Tuning an antibody Fv against an ABM domain protein

The target is an ABM domain-containing protein from Actinomycetes.

Target sequence: MFALVVRFDLQDAAKAEGFDRLVAETVAGITRHEPGTLVYATHTVEGEPLARVFYEVYRDRSAFEEHERQPHTKHFLSERDNYVSSARVEFLTPTAAKGLPADG

Starting Fv: VH: QVQLVQSGAEVKKPGASVKVSCKASGYTFTDHKIHWVRQAPGQGLEWMGWIKPKSGVTNYTQMFQGRVTMTRDTSISTAYMEVSRLRSDDTAVYYCARQRTDSLYSMDLDVWGKGTTVTVSS VL: QSALTQPPSASGSPGQSVTISCTGTSSDVVNFGLVSWYQQHPGKAPKLMIYEVSKRPSGVPDRFSGSKSGNTASLTVSGLQAEDEADYYCSSNANGMHLVFGGGTKLTVL

The two are predicted to dock like this:
């Protein structure tokens, strides 16, 4: 499995609303077209109205690269600059899990 | 062939402005951010900012906020960078460079212009 | 003051290997962003040699390799040739929006 966490900080409250609409469109595309994307979960952060945290799990690196090639992903990456003040990515190696889909 | 062609060398006095052009060819100009990077004589590379040619959205390093303006003309596939209120320590080679792809994880510059020397002297 | 620290110089003899380090500061830029490496000969524009830690653009020889361990990225140049004498810069995506360069390393081939 290939996994990562992204923290986004948003420019202001109006931009946060725009970002959330963009994310909803993106997740719809992921749900429809990405069988190799096992988890794509977006979160608000308690006490931080301008923060969002994404948890993403892909079957393998090839599935992650397929996600990056999708039109809805390219659109997200192109448009997020209008809303985001910073992003922080941590690449993860799964060690133990409950609730992740079986590989295969 | 993918190419960025920059305007020629400039000599300016303190307090003036300079505008450098960067003409792209061989790829879809609106699909890639253009970055501007400068290098003072004998010094390292200093990132100034980027422009998204499709939208015109810009992002500048804090040091250049209020002094730099990045623009583009998509009809001629050309990016521009203007520095105002020039000082002698703005003497540098100014590069434009193309970002290979949009990514959350990396920001790599796969094609560079040859640079434009800007000299600021009294 | 760069958030990425490189040694100011490195050297090796023809045919040897040299490794250049790039270490993130308190912001942990190397931990969070994927590092790129640029080669710059005197009077020339930088050239992308490595992207996403270890990937080579088309046309870059396989004697250039990249790796990462913790907060430090490394560029290894094996089978040194005279043409490898240049300045080398690492870079990373500092906060998803900004690019940061290391201070550069002058590689001398003896």
């Amino acid at each position: 499995m290939f996994a990562l966490v992204v923290r986004f900080d948003l420019q202001d409250a109006a931009k946060a609303e725009g970002f959330d609409r963009l994310v909803a469109e993106t997740v719809a595309g992921i749900t429809r077209h990405e069988p190799g994307t096992l988890v794509y979960a977006t979160h608000t952060v308690e006490g931080e109205p301008l923060a969002r945290v994404f948890y993403e799990v892909y079957r393998d690196r090839s599935a992650f690269e397929e996600h990056e090639r999708q039109p809805h992903t390219k659109h997200f990456l192109s448009e997020r600059d209008n809303y985001v003040s910073s992003a922080r990515v941590e690449f993860l190696t799964p060690t133990a899990a409950k609730g992740l889909p079986a590989d295969g | 062939q993918v190419q960025l062609v920059q305007s020629g060398a400039e000599v300016k006095k303190p307090g003036a402005s300079v505008k450098v052009s960067c003409k792209a060819s061989g790829y879809t100009f609106t699909d890639h951010k253009i970055h501007w990077v400068r290098q003072a004589p004998g010094q390292g590379l200093e990132w100034m900012g980027w422009i998204k040619p499709k939208s015109g959205v810009t992002n500048y390093t804090q040091m250049f906020q209020g002094r730099v303006t990045m623009t583009r003309d998509t009809s001629i596939s050309t990016a521009y960078m203007e520095v105002s209120r020039l000082r002698s320590d703005d003497t540098a080679v100014y590069y434009c460079a193309r970002q290979r792809t949009d990514s959350l994880y990396s920001m790599d510059l796969d094609v560079w212009g040859k640079g434009t020397t800007v000299t600021v002297s009294s | 003051q760069s958030a990425l620290t490189q040694p100011p110089s490195a050297s090796g003899s023809p045919g040897q290997s040299v490794t250049i380090s790039c270490t993130g500061t308190s912001s942990d830029v190397v931990n969070f962003g994927l590092v790129s490496w640029y080669q710059q000969h005197p009077g020339k524009a930088p050239k992308l040699m490595i992207y996403e830690v270890s990937k080579r653009p088309s046309g870059v020889p396989d004697r250039f390799s990249g790796s990462k361990s913790g907060n430090t990225a490394s560029l290894t140049v094996s089978g040194l040739q005279a043409e490898d004498e240049a300045d080398y810069y690492c870079s990373s995506n500092a906060n998803g929006m900004h690019l940061v360069f290391g201070g550069g390393t002058k590689l001398t081939v003896l």

All structures and outcomes here are computed predictions, and none has been confirmed by experiment.

Introduce L:N95->G + L:G96->Y and what you get is a large drop in predicted binding. (H: and L: mark the antibody's heavy and light chains, unprefixed residues are the target's, and each chain is numbered sequentially.) Both original CDR-L3 residues make backbone-to-backbone hydrogen bonds with A87, and the L:G96 backbone also bonds to R80. The mutant has no reliable pose to inspect, but moving the glycine and adding a bulky ring may distort this pairing.

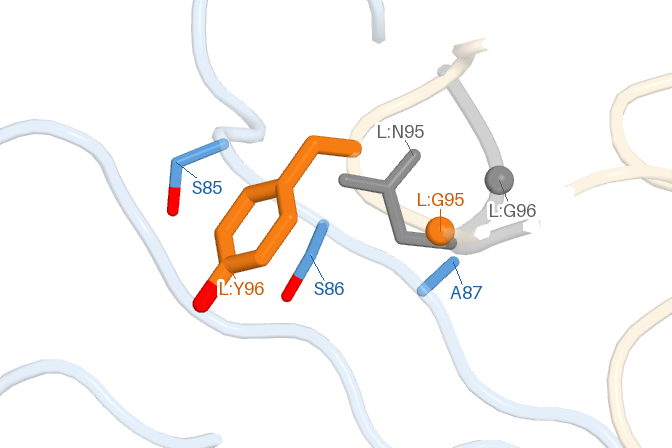
L:N95->G + L:G96->Y overlaid on the earlier pose near S85, S86 and A87, with old side chains gray, new ones orange and target residues blue. Dashes in these pictures mark polar contacts in a single prediction; a bond that most other predictions lack is treated as absent in the text.

The starting design is next changed by L:K55->E, and what follows is weaker predicted binding. This CDR-L2 lysine forms a salt bridge with E65, though it also lies near the positive R61. The mutant cannot be placed confidently. Presumably, facing E65 with another acid costs more than any attraction to R61 repays.

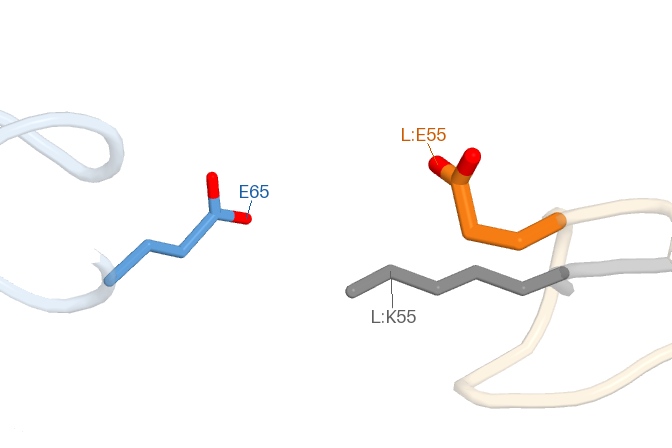
L:K55->E beside E65.

Think of H:V57->E + H:D102->S + H:Y105->F as a major downgrade to modelled binding. H:V57 only grazes N82, but in CDR-H3, H:D102 rests against L77 and H:Y105 sits among L4, F64, E68, V89 and F91. The mutations add an acid to CDR-H2, which binds around the acidic D81, and remove a carboxylate and a hydroxyl from CDR-H3. Without a trustworthy pose, the cause stays open.

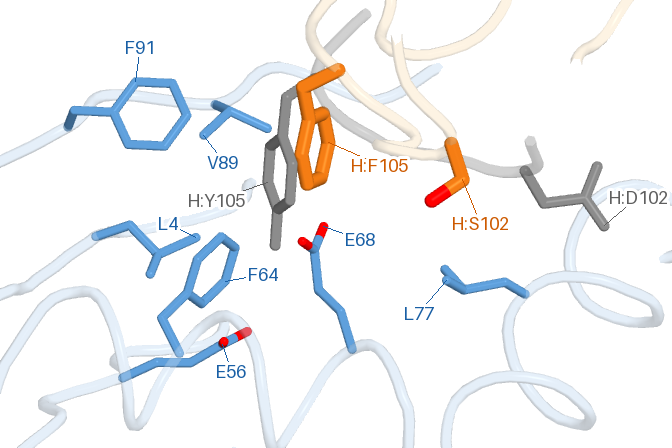
H:Y105->F + H:D102->S with F64, E68, L77, V89 and F91.

With H:V57->K + L:N95->D, the Fv is predicted to bind more readily. The longer H:K57 reaches D81, while H:K52 stops packing against that residue. L:D95 keeps the backbone bond with A87 and now lies against R88. Each new side chain meets an opposite charge, so either could be helping. This becomes the best design so far.

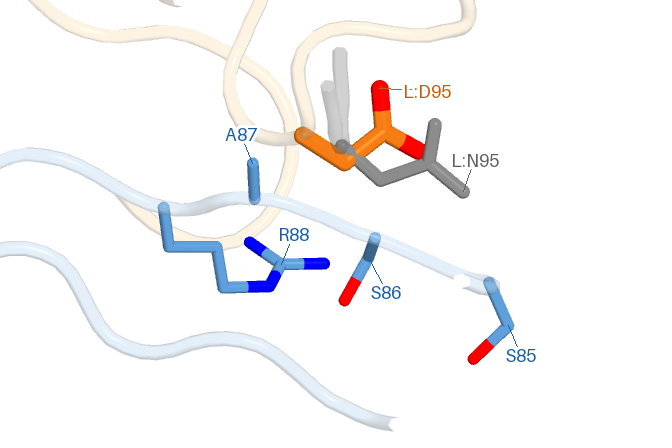
L:N95->D alongside S85, S86, A87 and R88.

Introduce H:K33->R into that design and predicted binding declines. In CDR-H1, arginine keeps the lysine's salt bridge with D81 and its uneasy closeness to R80, while H:K52 loses its packing against S78. The larger head group may fit less well, although the contacts at the mutated position do not explain the loss.

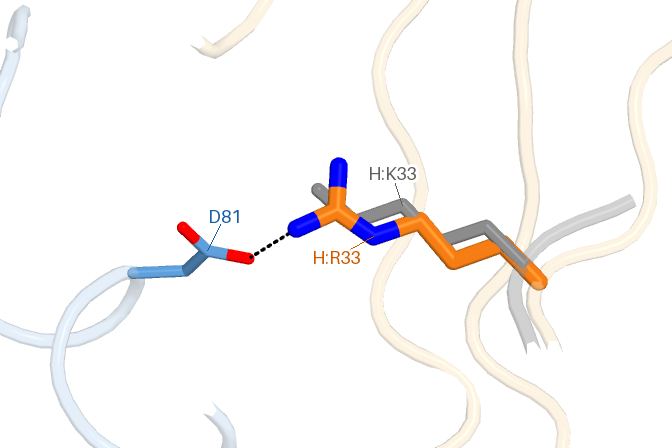
H:K33->R beside D81.

The binder is changed by H:K52->R + H:K54->H + L:N31->D, and stronger modelled binding follows. H:R52 keeps the D81 salt bridge and the S78 contacts but drops a hydrogen bond to the L77 backbone. H:H54 brushes E79, where lysine had no steady contact. L:D31 gives up a hydrogen bond to the V89 backbone, while nearby L:D28 gains a salt bridge with R88. That bridge may outweigh the losses, but no single mutation can be credited. All three carry forward.

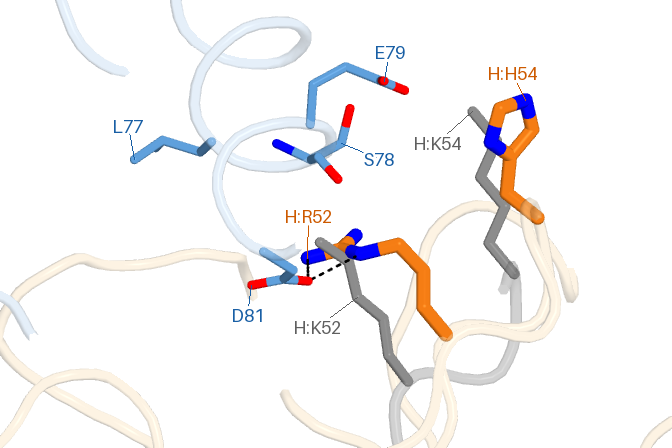
H:K52->R + H:K54->H near L77, S78, E79 and D81.

Think of L:M97->L as a downgrade to predicted binding. The CDR-L3 methionine lightly touches R80, D81, V84, S85 and S86, whereas leucine settles against S85 alone. H:R52 regains its bond to L77, but the H:S103 backbone loses its bond to R80. A flexible, unbranched side chain may follow this surface better, and methionine stays.

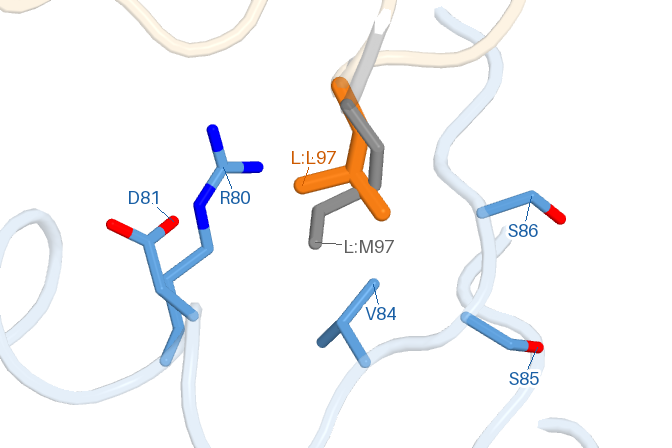
L:M97->L with R80, D81, V84, S85 and S86.

Carrying H:W50->Y + H:Y105->L + L:G96->N, the Fv is expected to bind less readily than the best design so far. H:Y50 hydrogen-bonds to D81 where tryptophan packed against it, and the H:K33 salt bridge to D81 disappears. H:L105 still meets F64 and F91 but lacks the tyrosine's V89 contact and E68 hydrogen bond. L:N96 bonds to R80, as the glycine backbone did. Thinner hydrophobic packing and the missing salt bridge are both plausible causes.

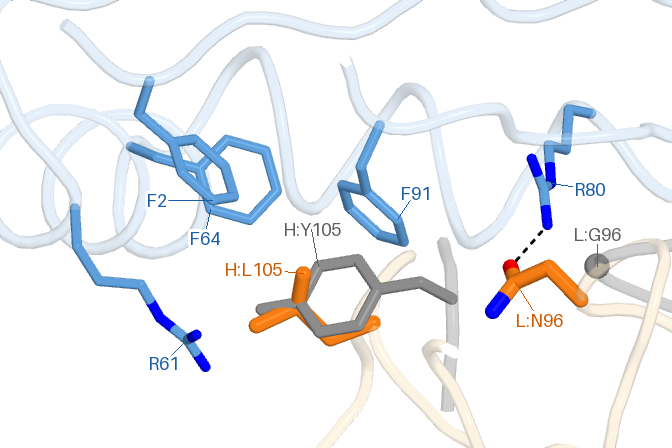
H:Y105->L + L:G96->N near F64, R80 and F91, with the old binder overlaid on the new pose.

Introduce H:W50->E + H:S103->W + H:L104->N and you get a steep fall in predicted binding. Beforehand, H:W50 lies against D81, the H:S103 backbone bonds to R80, and H:L104 nestles among V6, F8, L77, R80 and V89. No dependable pose emerges, but chemistry suggests several problems: an acid facing D81, a large ring replacing serine, and a polar amide in a mostly hydrophobic pocket.

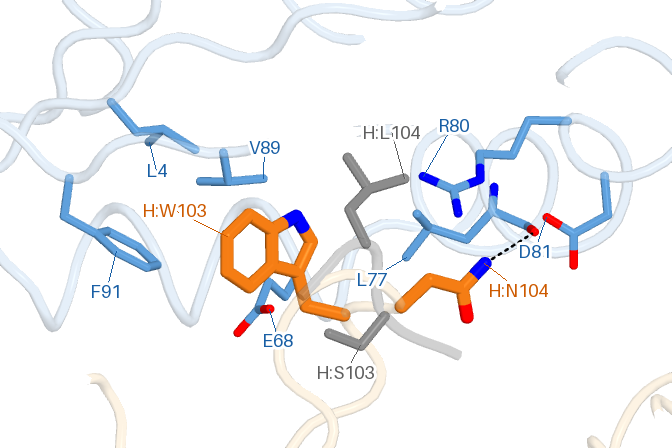
H:L104->N + H:S103->W with E68, L77, R80, V89 and F91.

Change the binder by H:S103->T + H:Y105->G + L:A94->P, and modelled binding is impaired. H:T103 packs against E68 and hydrogen-bonds to it, in place of serine's backbone bond to R80. H:G105 only skims R80 and V89, giving up the ring's packing against F64, V89 and F91. L:P94 grazes A87 just as alanine did. The pose shifts and H:D31 gains a salt bridge with K74, apparently too little to make up for losses such as the ring.

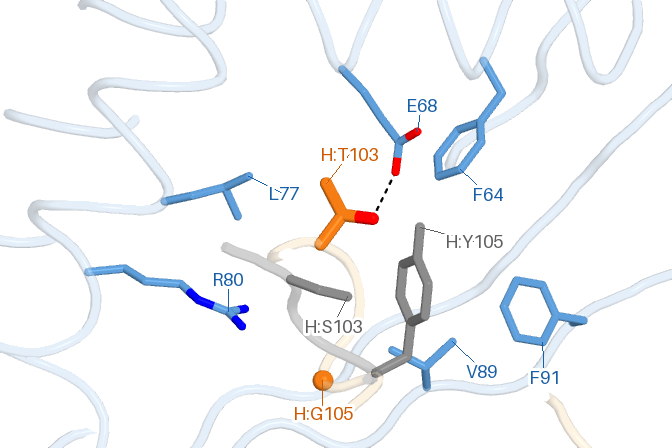
H:Y105->G + H:S103->T with F64, E68, R80, V89 and F91.

Think of H:S103->Y on its own as a step down in predicted binding. The tyrosine hydrogen-bonds to E56 and H67 and packs against F64, H67, E68, T73 and L77, far more than serine did. However, the pose moves, and D81 loses both its H:K33 salt bridge and its H:W50 packing. A residue can look excellent locally while seemingly pulling other loops off their partners.

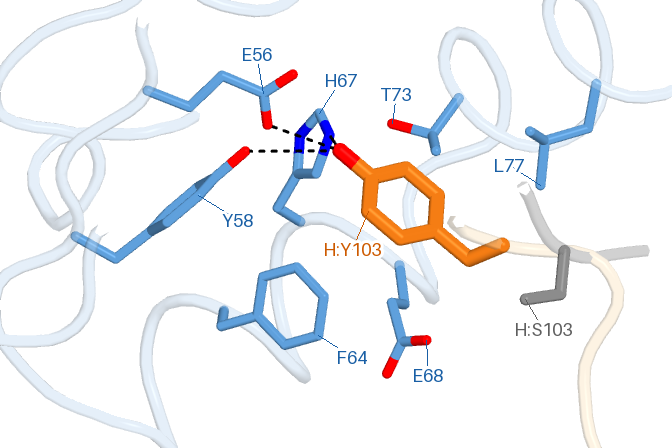
H:S103->Y among E56, F64, H67, E68, T73 and L77.

With H:L104->Y + L:D95->E, the Fv is predicted to bind less readily. The tyrosine abandons leucine's contacts with V6, F8, R80 and V89, lying against F64, F76 and L77 and hydrogen-bonding to Y40 and H67. L:E95 keeps the backbone pairing with A87, but the L:D28 bridge to R88 and the L:G96 bond to R80 are lost. Either larger side chain could be disturbing the fit.

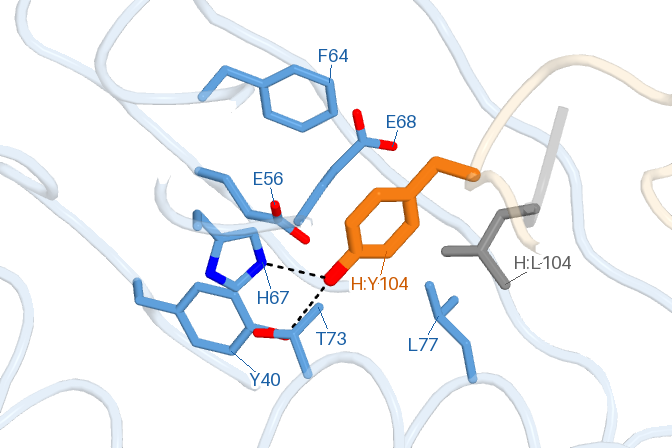
H:L104->Y among Y40, F64, H67 and L77.

Introduce L:G96->S and what you get is better predicted binding. Serine maintains a hydrogen bond to R80 and adds packing against A87, while H:R52 recovers its bond to the L77 backbone. Asparagine also bonded to R80, so serine's small size may be what suits this spot, though the larger residues were tried only alongside other mutations. This is now the best design so far.

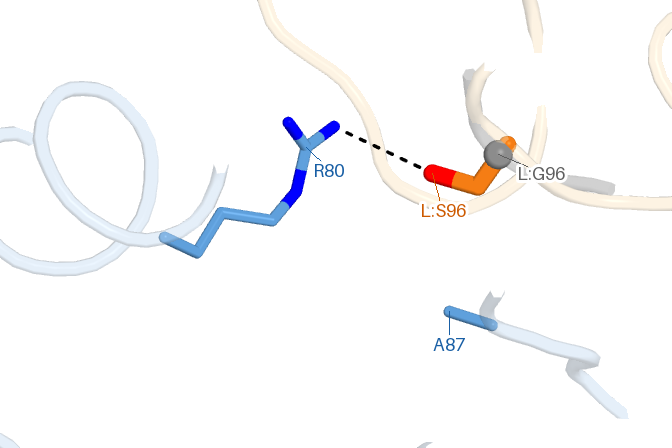
L:G96->S with R80 and A87.

The binder is changed by H:L104->F + L:D95->E, and a large loss of modelled binding follows. With no reliable pose, there is no telling what becomes of the leucine's pocket contacts or the pairing with A87. Phenylalanine is hydrophobic too, so shape may be the issue. However, both mutants with a ring at H:104 also carry L:D95->E, which could equally be responsible.

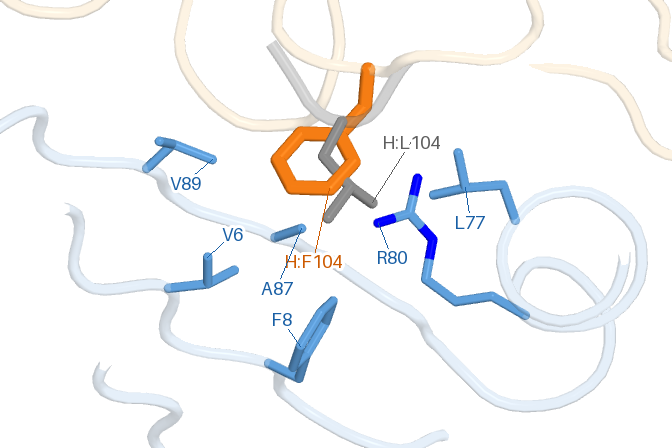
H:L104->F among V6, F8, L77, R80 and V89.

Think of H:S103->R + L:D31->N + L:G33->N as an upgrade to predicted binding. H:R103 trades serine's backbone bond to R80 for salt bridges with E65 and E68, a charge match that tryptophan, threonine and tyrosine could not offer. In CDR-L1, where neither old residue had a steady contact, the restored L:N31 bonds to the V89 backbone and L:N33 rests on F91. The pose shifts, taking H:K33 away from R80 and moving H:L104 from F8 toward F64 and E68. The credit cannot be divided, and all three mutations are kept.

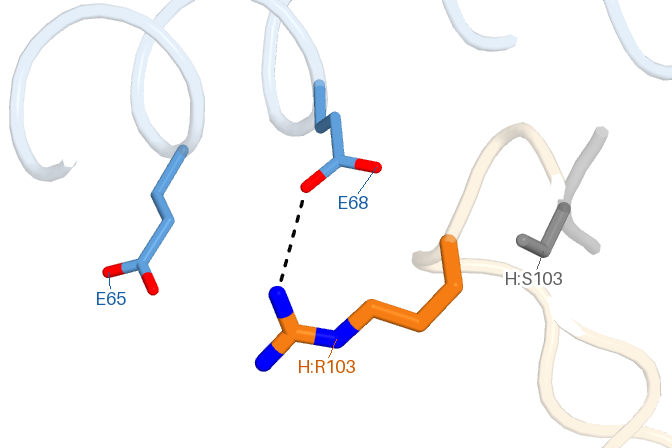
H:S103->R with E65 and E68.

That mutant is the best design overall, with a confidently modelled interface and far better predicted binding than the start. Its net mutations are H:K52->R + H:K54->H + H:V57->K + H:S103->R + L:G33->N + L:N95->D + L:G96->S.

Final Fv: VH: QVQLVQSGAEVKKPGASVKVSCKASGYTFTDHKIHWVRQAPGQGLEWMGWIRPHSGKTNYTQMFQGRVTMTRDTSISTAYMEVSRLRSDDTAVYYCARQRTDRLYSMDLDVWGKGTTVTVSS VL: QSALTQPPSASGSPGQSVTISCTGTSSDVVNFNLVSWYQQHPGKAPKLMIYEVSKRPSGVPDRFSGSKSGNTASLTVSGLQAEDEADYYCSSNADSMHLVFGGGTKLTVL

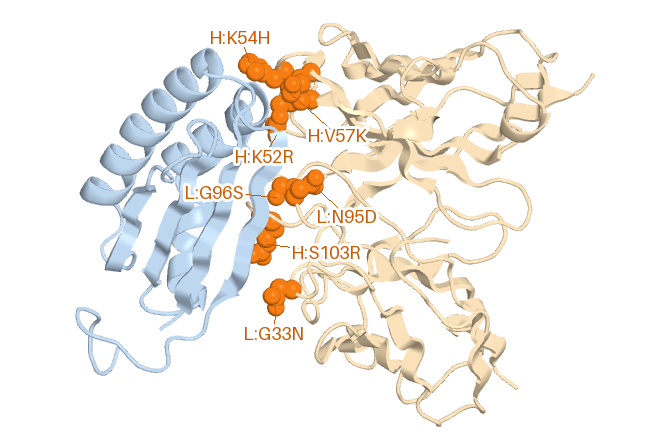
The final complex, with the target pale blue, the binder pale orange and side chains that differ from the start as orange spheres.

For this target, the predictions favor a hydrophobic CDR-H3 core flanked by matched charges. H:L104 covers F64, F76 and L77, the H:Y105 ring meets V6, F64 and V89, and L:N33 and L:L34 cover F91. Basic side chains suit the acidic helical patches: H:K33, H:R52 and H:K57 surround D81 together with H:W50, while H:R103 pairs with E65 and E68, and L:K55 with E65. Along the target's strand, the favored arrangement is backbone hydrogen bonding to A87 from L:D95 and a small L:S96, with L:N31 bonding to V89 and a flexible L:M97 alongside.

The single mutations argue against an acid at L:55, arginine at H:33, leucine at L:97 and tyrosine at H:103. Less firmly, the combined mutants argue against replacing H:W50, H:L104 or H:Y105, lengthening L:D95, or putting anything larger than serine at L:96. Be wary of new contacts that come at the expense of the predicted hold on D81.